# Shaping an antibody against a Streptomyces I36 peptidase inhibitor

A tyrosine on one of the target's loops lies against both a leucine and an isoleucine of the starting antibody. The target is a Streptomyces protein of peptidase inhibitor family I36, and the binder is an Fv, with VH and VL each numbered sequentially as shown.

Target: MRTRSVLTALGASVALTLGAASGAGADVGPAAPFEDCKRGYICVYTGLNGTGVMQKWLGDDPNWLDGDKQFHGRVRSICNHGTEDPNNLETVLFYFQTNYRSYYASAGKDWCGNTQSDGSSVKLRSHKWVKA

Starting design: VH: EVQLQESGPSLVKPSQTLSLTCSVTGDSIRHGLWSWIRKFPGNKLEYMGYIIIGDETYYHPSLKSRISITRDTSKNQYYLQLNSVTTEDTATYYCASNPLDVWGAGTTVTVSS VL: DIVLTQSPATLSVTPGDSVSLSCRASQSVEESLHWYQQKSHESPRLLIKYASIRASGIPSRFSGSGSGTDFTLSINSVETEDFGMYFCQQNYQDNSTFGGGTKLEIK

Co-folded model of the target and the binder:
């Protein structure tokens, strides 16, 4: 079961059509959390539940502040939609500093969620894929 | 409920190797960060190092030549080995999970002749 | 090494008083600063993680604040079970360090 699809059912949010007798309202539910984190990617977000400014990677990034896939913000949510890997590189480690220094936490395959329970953010600056 | 428990000798002679085991129940050590910390007489705490997924380790610089942290995920245990101990290594040794929110009970190790 | 300096070394109070304990880092640790309580003959207990987030099960009279180099643990209306040692710890670097501690004692 993919976590993204489960969360699309915030659907209560998406949508009970209550009292739609008056013209057959089509329900419009809210966007599914992390829907824009496509298969194969590790994604980070400035907002909760996959909102705000997003950056994504297919591979490792030793320095989020340089190169073509930069992220200067603070992270409130993460989604690991990595695919099955022949070398089992399916888990992502995140670090507070560049070059894989100062370990913060890991995200296993198909784990998507917020970085802190109180909704606060953390400043992360590198990540790498490792065996599960 | 995650629980950690240290085991090993309470008395070790100088120049020997101190070996401790941390047994973890209630969660898998396959992921997460698993630490060793020690408390010297006089209430000084020293972070010794950790092991994480992929068997990557970090060691305190002052211990780097003598320390080894390893794990056995099939037994859900991780280990401390400290070589060539001296009386200065007398301390209470703790294992703990990241972010040091669950600690073992601690085991006191005395290094003496 | 990042040195964490805790002050005061000892704080004598009466139950019901409100207190603040200080931890100052020799260089910025951003928010990667954690607070622990250790009572006699017990293991350390995490109180506050990442400067301001109470750990699970910690009473609301404990709160933390600060970022960068200056951090404070506040205890509003000290209770008798709060007496003991308090340590700060940084894990901003892999070479994690602890402060020297503050002893909170009755009187």
């Amino acid at each position: 079961m993919r976590t993204r699809s489960v969360l699309t059912a915030l659907g209560a949010s998406v949508a009970l059509t209550l009292g739609a007798a008056s013209g057959a309202g089509a329900d419009v539910g809210p966007a599914a959390p992390f829907e824009d984190c496509k298969r194969g990617y590790i994604c980070v977000y400035t907002g909760l539940n996959g909102t705000g400014v997003m950056q994504k990677w297919l591979g490792d990034d030793p320095n989020w502040l340089d190169g073509d896939k930069q992220f200067h913000g603070r992270v409130r949510s993460i989604c690991n939609h990595g695919t099955e890997d022949p070398n089992n590189l399916e888990t992502v480690l995140f670090y507070f500093q560049t070059n894989y220094r100062s370990y913060y936490a890991s995200a296993g395959k198909d784990w998507c969620g917020n970085t802190q329970s109180d909704g606060s953010s953390v400043k992360l600056r590198s990540h790498k894929w490792v065996k599960a | 409920e995650v629980q950690l428990q240290e085991s090993g000798p309470s008395l070790v002679k100088p120049s020997q190797t101190l070996s401790l085991t941390c047994s973890v129940t209630g969660d898998s050590i396959r992921h997460g960060l698993w630490s060793w910390i020690r408390k010297f007489p006089g209430n000084k705490l020293e972070y010794m190092g950790y092991i994480i997924i992929g068997d990557e380790t970090y060691y305190h610089p002052s211990l780097k030549s003598r320390i080894s942290i390893t794990r056995d995920t099939s037994k859900n245990q991780y280990y401390l080995q400290l070589n060539s101990v001296t009386t200065e290594d007398t301390a209470t040794y703790y294992c703990a999970s990241n972010p040091l929110d669950v600690w073992g009970a601690g085991t006191t190790v005395t290094v003496s002749s | 090494d990042i040195v964490l300096t805790q002050s005061p070394a000892t704080l004598s109070v009466t139950p019901g008083d409100s207190v603040s304990l200080s931890c100052r880092a020799s260089q910025s640790v951003e928010e990667s600063l954690h607070w622990y309580q250790q009572k006699s003959h017990e293991s350390p207990r995490l109180l506050i993680k990442y400067a301001s987030i109470r750990a699970s099960g910690i009473p609301s009279r404990f709160s933390g604040s600060g970022s960068g180099t200056d951090f404070t643990l506040s205890i509003n209306s000290v209770e008798t079970e709060d007496f003991g040692m308090y340590f700060c710890q940084q894990n901003y670097q892999d070479n994690s360090t602890f402060g020297g501690g503050t002893k909170l004692e009755i009187k």

That tyrosine is Tyr103. Nearby, VH reaches strand residues Leu93 and Lys128, while VL meets Phe96, Gln97, Ser102 and the basic Arg74 and Lys123. All structures and effects here are computed, based on how a predictive model rates the interface, and none is measured. Each round alters the reference, the best design so far.

## 1. VH G54E

What happens when glutamate replaces Gly54, a CDR-H2 residue with no steady target contact?

Result: The variant ranks worse, and the starting design remains the reference. No reliable bound arrangement emerges, so contacts cannot explain why glutamate fares poorly in this version of the loop.

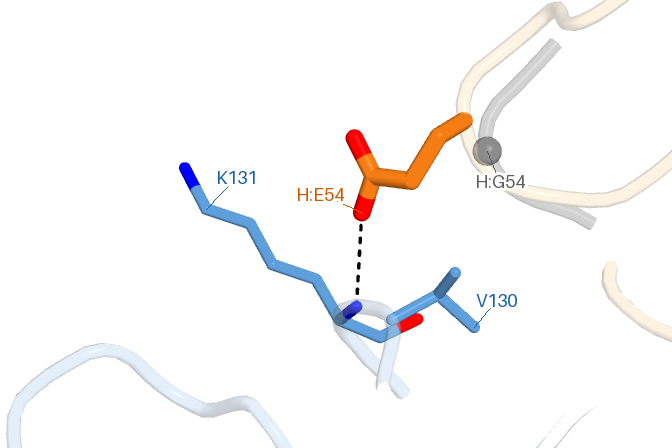
VH G54E near target Val130 and Lys131, with the old side chain gray, the new one orange and target residues blue. Throughout, dashed lines are the polar contacts of just the one model drawn; the discussion ignores those that don't recur across predictions.

## 2. VH I52L + I53Y + N98H

In CDR-H2, Ile52 rests on target Tyr103, and Ile53 on Leu93 and Ala132. Asn98 in CDR-H3 has no lasting contact. How does replacing all three fare?

Result: The trio is predicted to improve binding greatly and becomes the reference. In a shifted pose, Leu52 keeps Tyr103, while Tyr53 covers target Thr91, Leu93 and Val130. His98 meets Tyr103 and hydrogen-bonds to the Tyr104 backbone. Fuller packing and the added bond probably help, though no single change can take the credit.

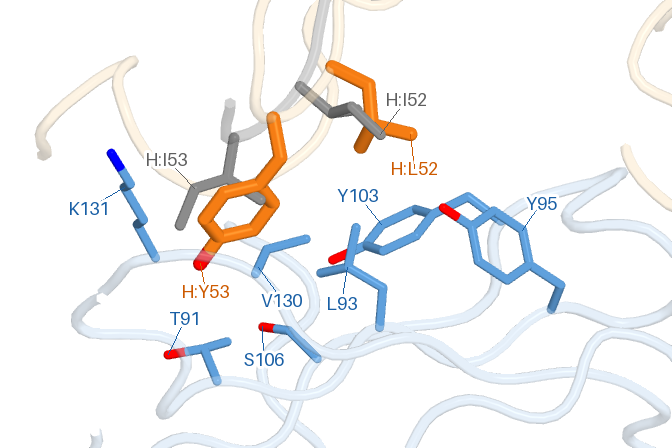
VH I52L + I53Y beside target Thr91, Leu93, Tyr103 and Val130.

## 3. VL S32V

Ser32 in CDR-L1 only grazes target Phe96. What does valine do here?

Result: It is predicted to stabilize the complex and is carried forward. Val32 sits against Phe96, and its nonpolar branches likely suit the aromatic ring better than a small hydroxyl does.

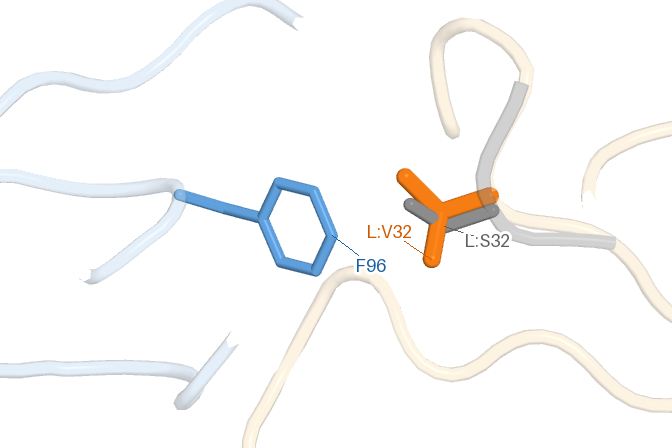
VL S32V beside target Phe96.

## 4. VL Q93E

Gln93 in CDR-L3 brushes target Gln97 and Ser102. Does a negative charge matter here?

Result: The ranking hardly moves, and the reference stays. Glu93 is just as peripheral, which may explain the indifference. A backbone hydrogen bond to Ser102 passes from VL Asp94 to Asn91, and VL Tyr92 loses target Phe96.

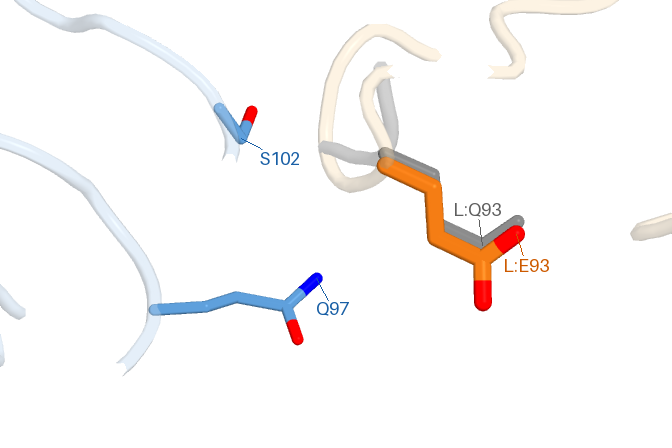
VL Q93E with target Gln97 and Ser102.

## 5. VH D27Y + VL Y50W + Y92R

VH Asp27 in CDR-H1 skims target Arg2, and VL Tyr50 in CDR-L2 lies against Tyr104 and Gln116. VL Tyr92 in CDR-L3 contacts Phe96 and Gln97, with backbone hydrogen bonds to Gln97 and Ser102. What follows from changing them together?

Result: The set is predicted to impair binding and is dropped. Tyr27 only grazes target Leu10. Trp50 adds Phe96, while Arg92 gives up that ring but keeps the backbone bonds. The pose shifts, and VL Glu30 loses a salt bridge to target Arg74. These losses may outweigh the gain, but the changes cannot be separated.

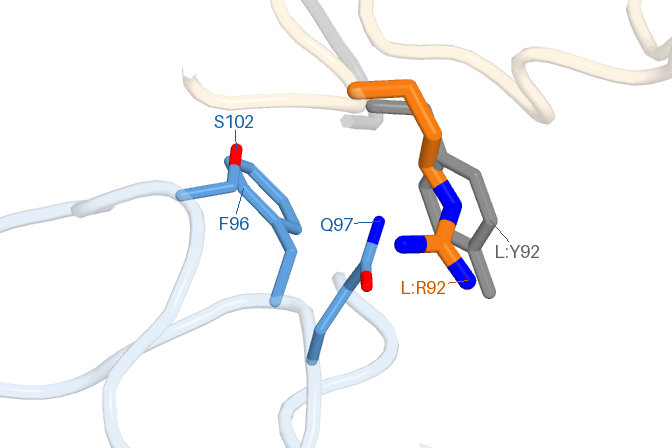
VL Y92R with target Phe96, Gln97 and Ser102.

## 6. VH P99W

Pro99 in CDR-H3 makes no consistent target contact. How does tryptophan compare?

Result: This variant ranks worse and is set aside. Trp99 scarcely reaches target Tyr104, although VL Tyr50 gains Phe96. Perhaps the loop loses proline's rigidity and gets little packing in return.

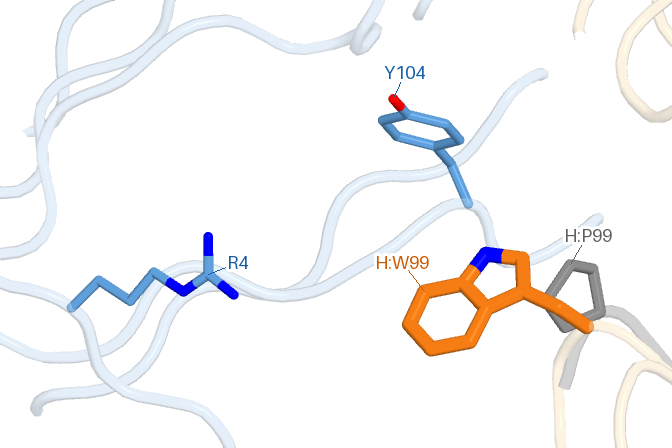
VH P99W near target Arg4 and Tyr104.

## 7. VH D27Y + E56D + VL E31K

VH Asp27 lightly touches target Arg2. VH Glu56 in CDR-H2 forms a salt bridge with Lys128, as VL Glu31 in CDR-L1 does with Arg74. What does rearranging these charges do?

Result: Predicted binding is about the same, so the reference holds. The pose shifts, Tyr27 has no stable contact, and the shorter Asp56 still pairs with Lys128. Lys31 merely brushes Arg74, suggesting that this bridge is dispensable unless the other changes compensate.

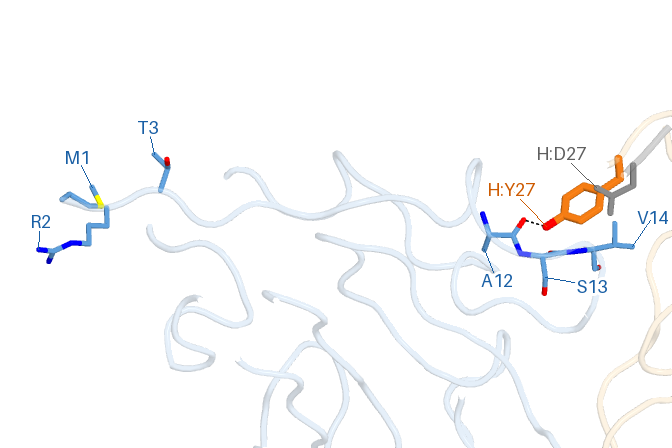
VH D27Y near target Met1, Arg2 and Thr3.

## 8. VH H98Q + VL Y50E + S56W

VH His98 contacts target Ser5 and Tyr103 and bonds to the Tyr104 backbone. In CDR-L2, Tyr50 meets Tyr104 and Gln116, while Ser56 has no regular partner. Where does this combination land?

Result: It ranks far worse and is discarded. The model cannot place the antibody with confidence. Removing two rings that lie against target tyrosines is a plausible cause, though Trp56 could contribute.

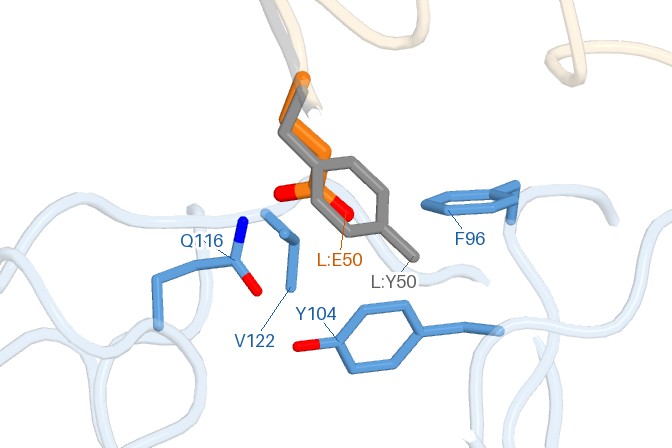
VL Y50E, laid onto the earlier design's pose, with target Phe96, Tyr104 and Gln116.

## 9. VH Y53D

Tyr53 leans on target Leu93 and Val130. What if a small acid takes its place?

Result: The design ranks about level, and Tyr53 stays. Asp53 touches the same residues, so an aromatic ring appears unnecessary here.

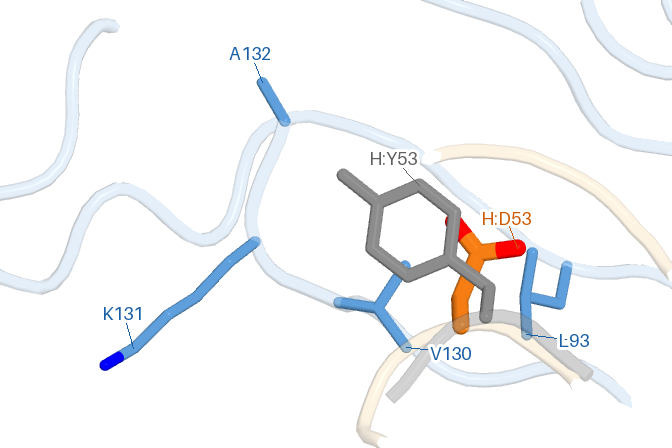
VH Y53D beside target Leu93 and Val130.

## 10. VH G54E

Gly54 still lacks a steady contact, but the reference now carries the changes from rounds 2 and 3. How does glutamate fare here?

Result: This time it is predicted to improve binding, giving a new reference. Glu54 lies against target Val130 and hydrogen-bonds to the Lys131 backbone. The altered neighbors and pose probably position it as the starting design in round 1 could not.

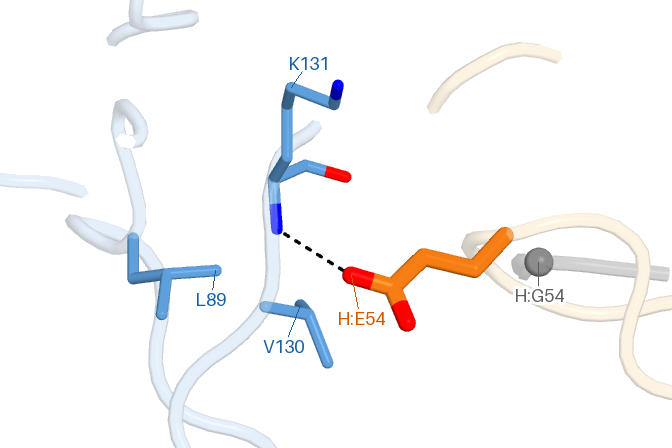
VH G54E with target Leu89, Val130 and Lys131.

## 11. VH L33I

Leu33 in CDR-H1 presses against target Tyr103. Is its isomer equivalent?

Result: Isoleucine is predicted to destabilize the complex, so leucine is kept. Ile33 still meets Tyr103, but VH Leu52 loses both Leu93 and Tyr103. Branching closer to the backbone may disturb this shared packing.

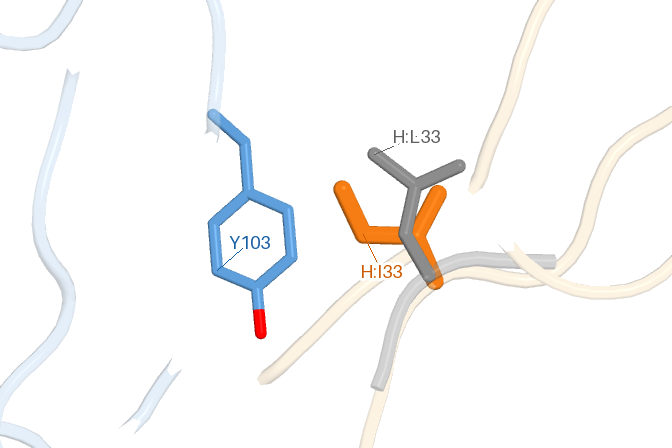
VH L33I beside target Tyr103.

## 12. VH L33F + VL E30Q + V32F

VH Leu33 contacts target Tyr103. In CDR-L1, Glu30 lies along Lys123 and forms a salt bridge with it, while Val32 touches Phe96. What do two rings and a neutral amide bring?

Result: Predicted binding is greatly impaired, and the reference is unchanged. No dependable pose is found. Crowding by the phenylalanines, loss of the charge pair, or both could be responsible.

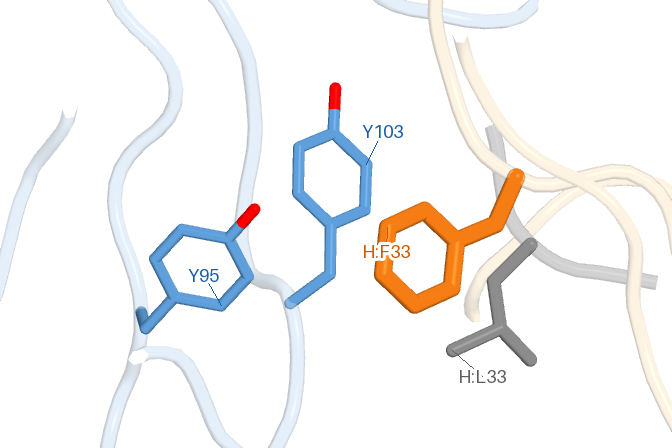
VH L33F with target Tyr95 and Tyr103.

## 13. VH L52A + Y53S + E54P

Leu52 contacts target Leu93 and Tyr103. Tyr53 now spans Thr91, Leu93, Val130 and Ala132 and hydrogen-bonds to Ser106. Glu54 engages Val130 and the Lys131 backbone. How do smaller residues compare?

Result: They rank far worse and are not kept. Ala52 and Pro54 make no steady contact, and Ser53 only skims target Lys131. VL contacts reshuffle, but the likelier cause is that this stretch of CDR-H2 no longer covers the strands.

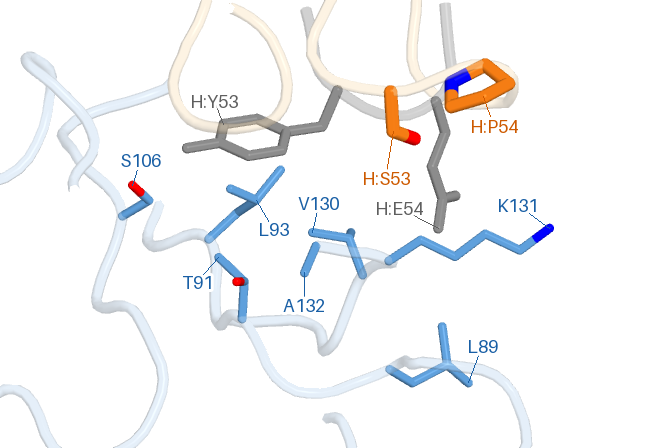
VH Y53S + E54P near target Thr91, Leu93, Val130 and Lys131.

## 14. VL I53N

Ile53 in CDR-L2 rests against target Gln116 and Asp118. What does a polar side chain do on this polar loop?

Result: Predicted stability is essentially unchanged, and Ile53 remains. Asn53 hydrogen-bonds to Gln116 and Ser117 and still touches Asp118, while VL Tyr50 gains Phe96. The new bonds may simply replace bonds to water.

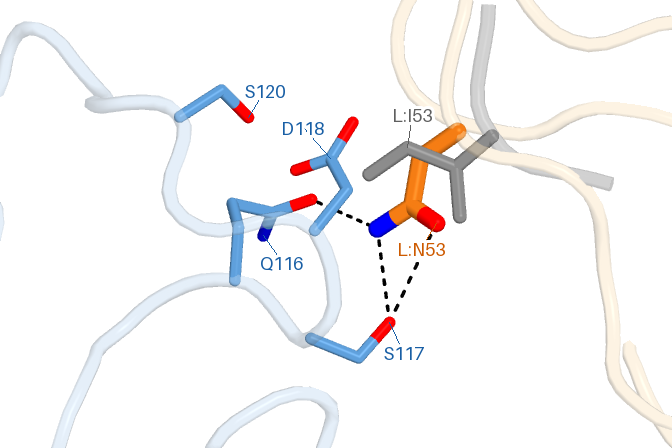
VL I53N with target Gln116, Ser117 and Asp118.

## What does this target want from a binder?

The best design comes from round 10. It carries VH I52L + I53Y + G54E + N98H and VL S32V, ranks far better than the start, and has a confidently predicted interface.

Final design: VH: EVQLQESGPSLVKPSQTLSLTCSVTGDSIRHGLWSWIRKFPGNKLEYMGYILYEDETYYHPSLKSRISITRDTSKNQYYLQLNSVTTEDTATYYCASHPLDVWGAGTTVTVSS VL: DIVLTQSPATLSVTPGDSVSLSCRASQSVEEVLHWYQQKSHESPRLLIKYASIRASGIPSRFSGSGSGTDFTLSINSVETEDFGMYFCQQNYQDNSTFGGGTKLEIK

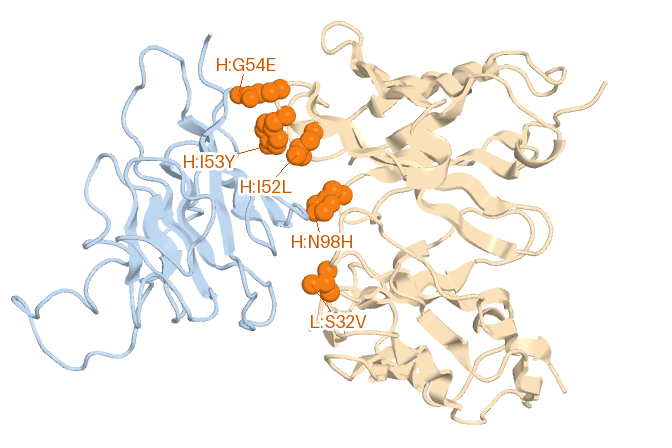
The final complex, with the target pale blue, the binder pale orange and side chains that differ from the start as orange spheres.

The predictions favor enclosing target Tyr103 with VH Leu33, Leu52 and His98, the histidine also bonding to the Tyr104 backbone. They favor a CDR-H2 that reaches Leu93 and Val130. Tyrosine or aspartate serves at VH 53, and Glu54 helps only in the remodeled design.

In VL, the preferred arrangement puts a compact nonpolar Val32 against target Phe96, Tyr50 against Tyr104, and the CDR-L3 backbone along Gln97 and Ser102. Acids at VH 56 and VL 30 pair with target Lys128 and Lys123, though their individual worth is untested. VL 53 and 93 tolerate the swaps tried.

The models argue against isoleucine at VH 33, tryptophan at VH 99 and shrinking VH 52 to 54 together. Combinations that remove the rings at VH 98 and VL 50, or put phenylalanine at VH 33 and VL 32, also fare badly, although the responsible changes are not isolated.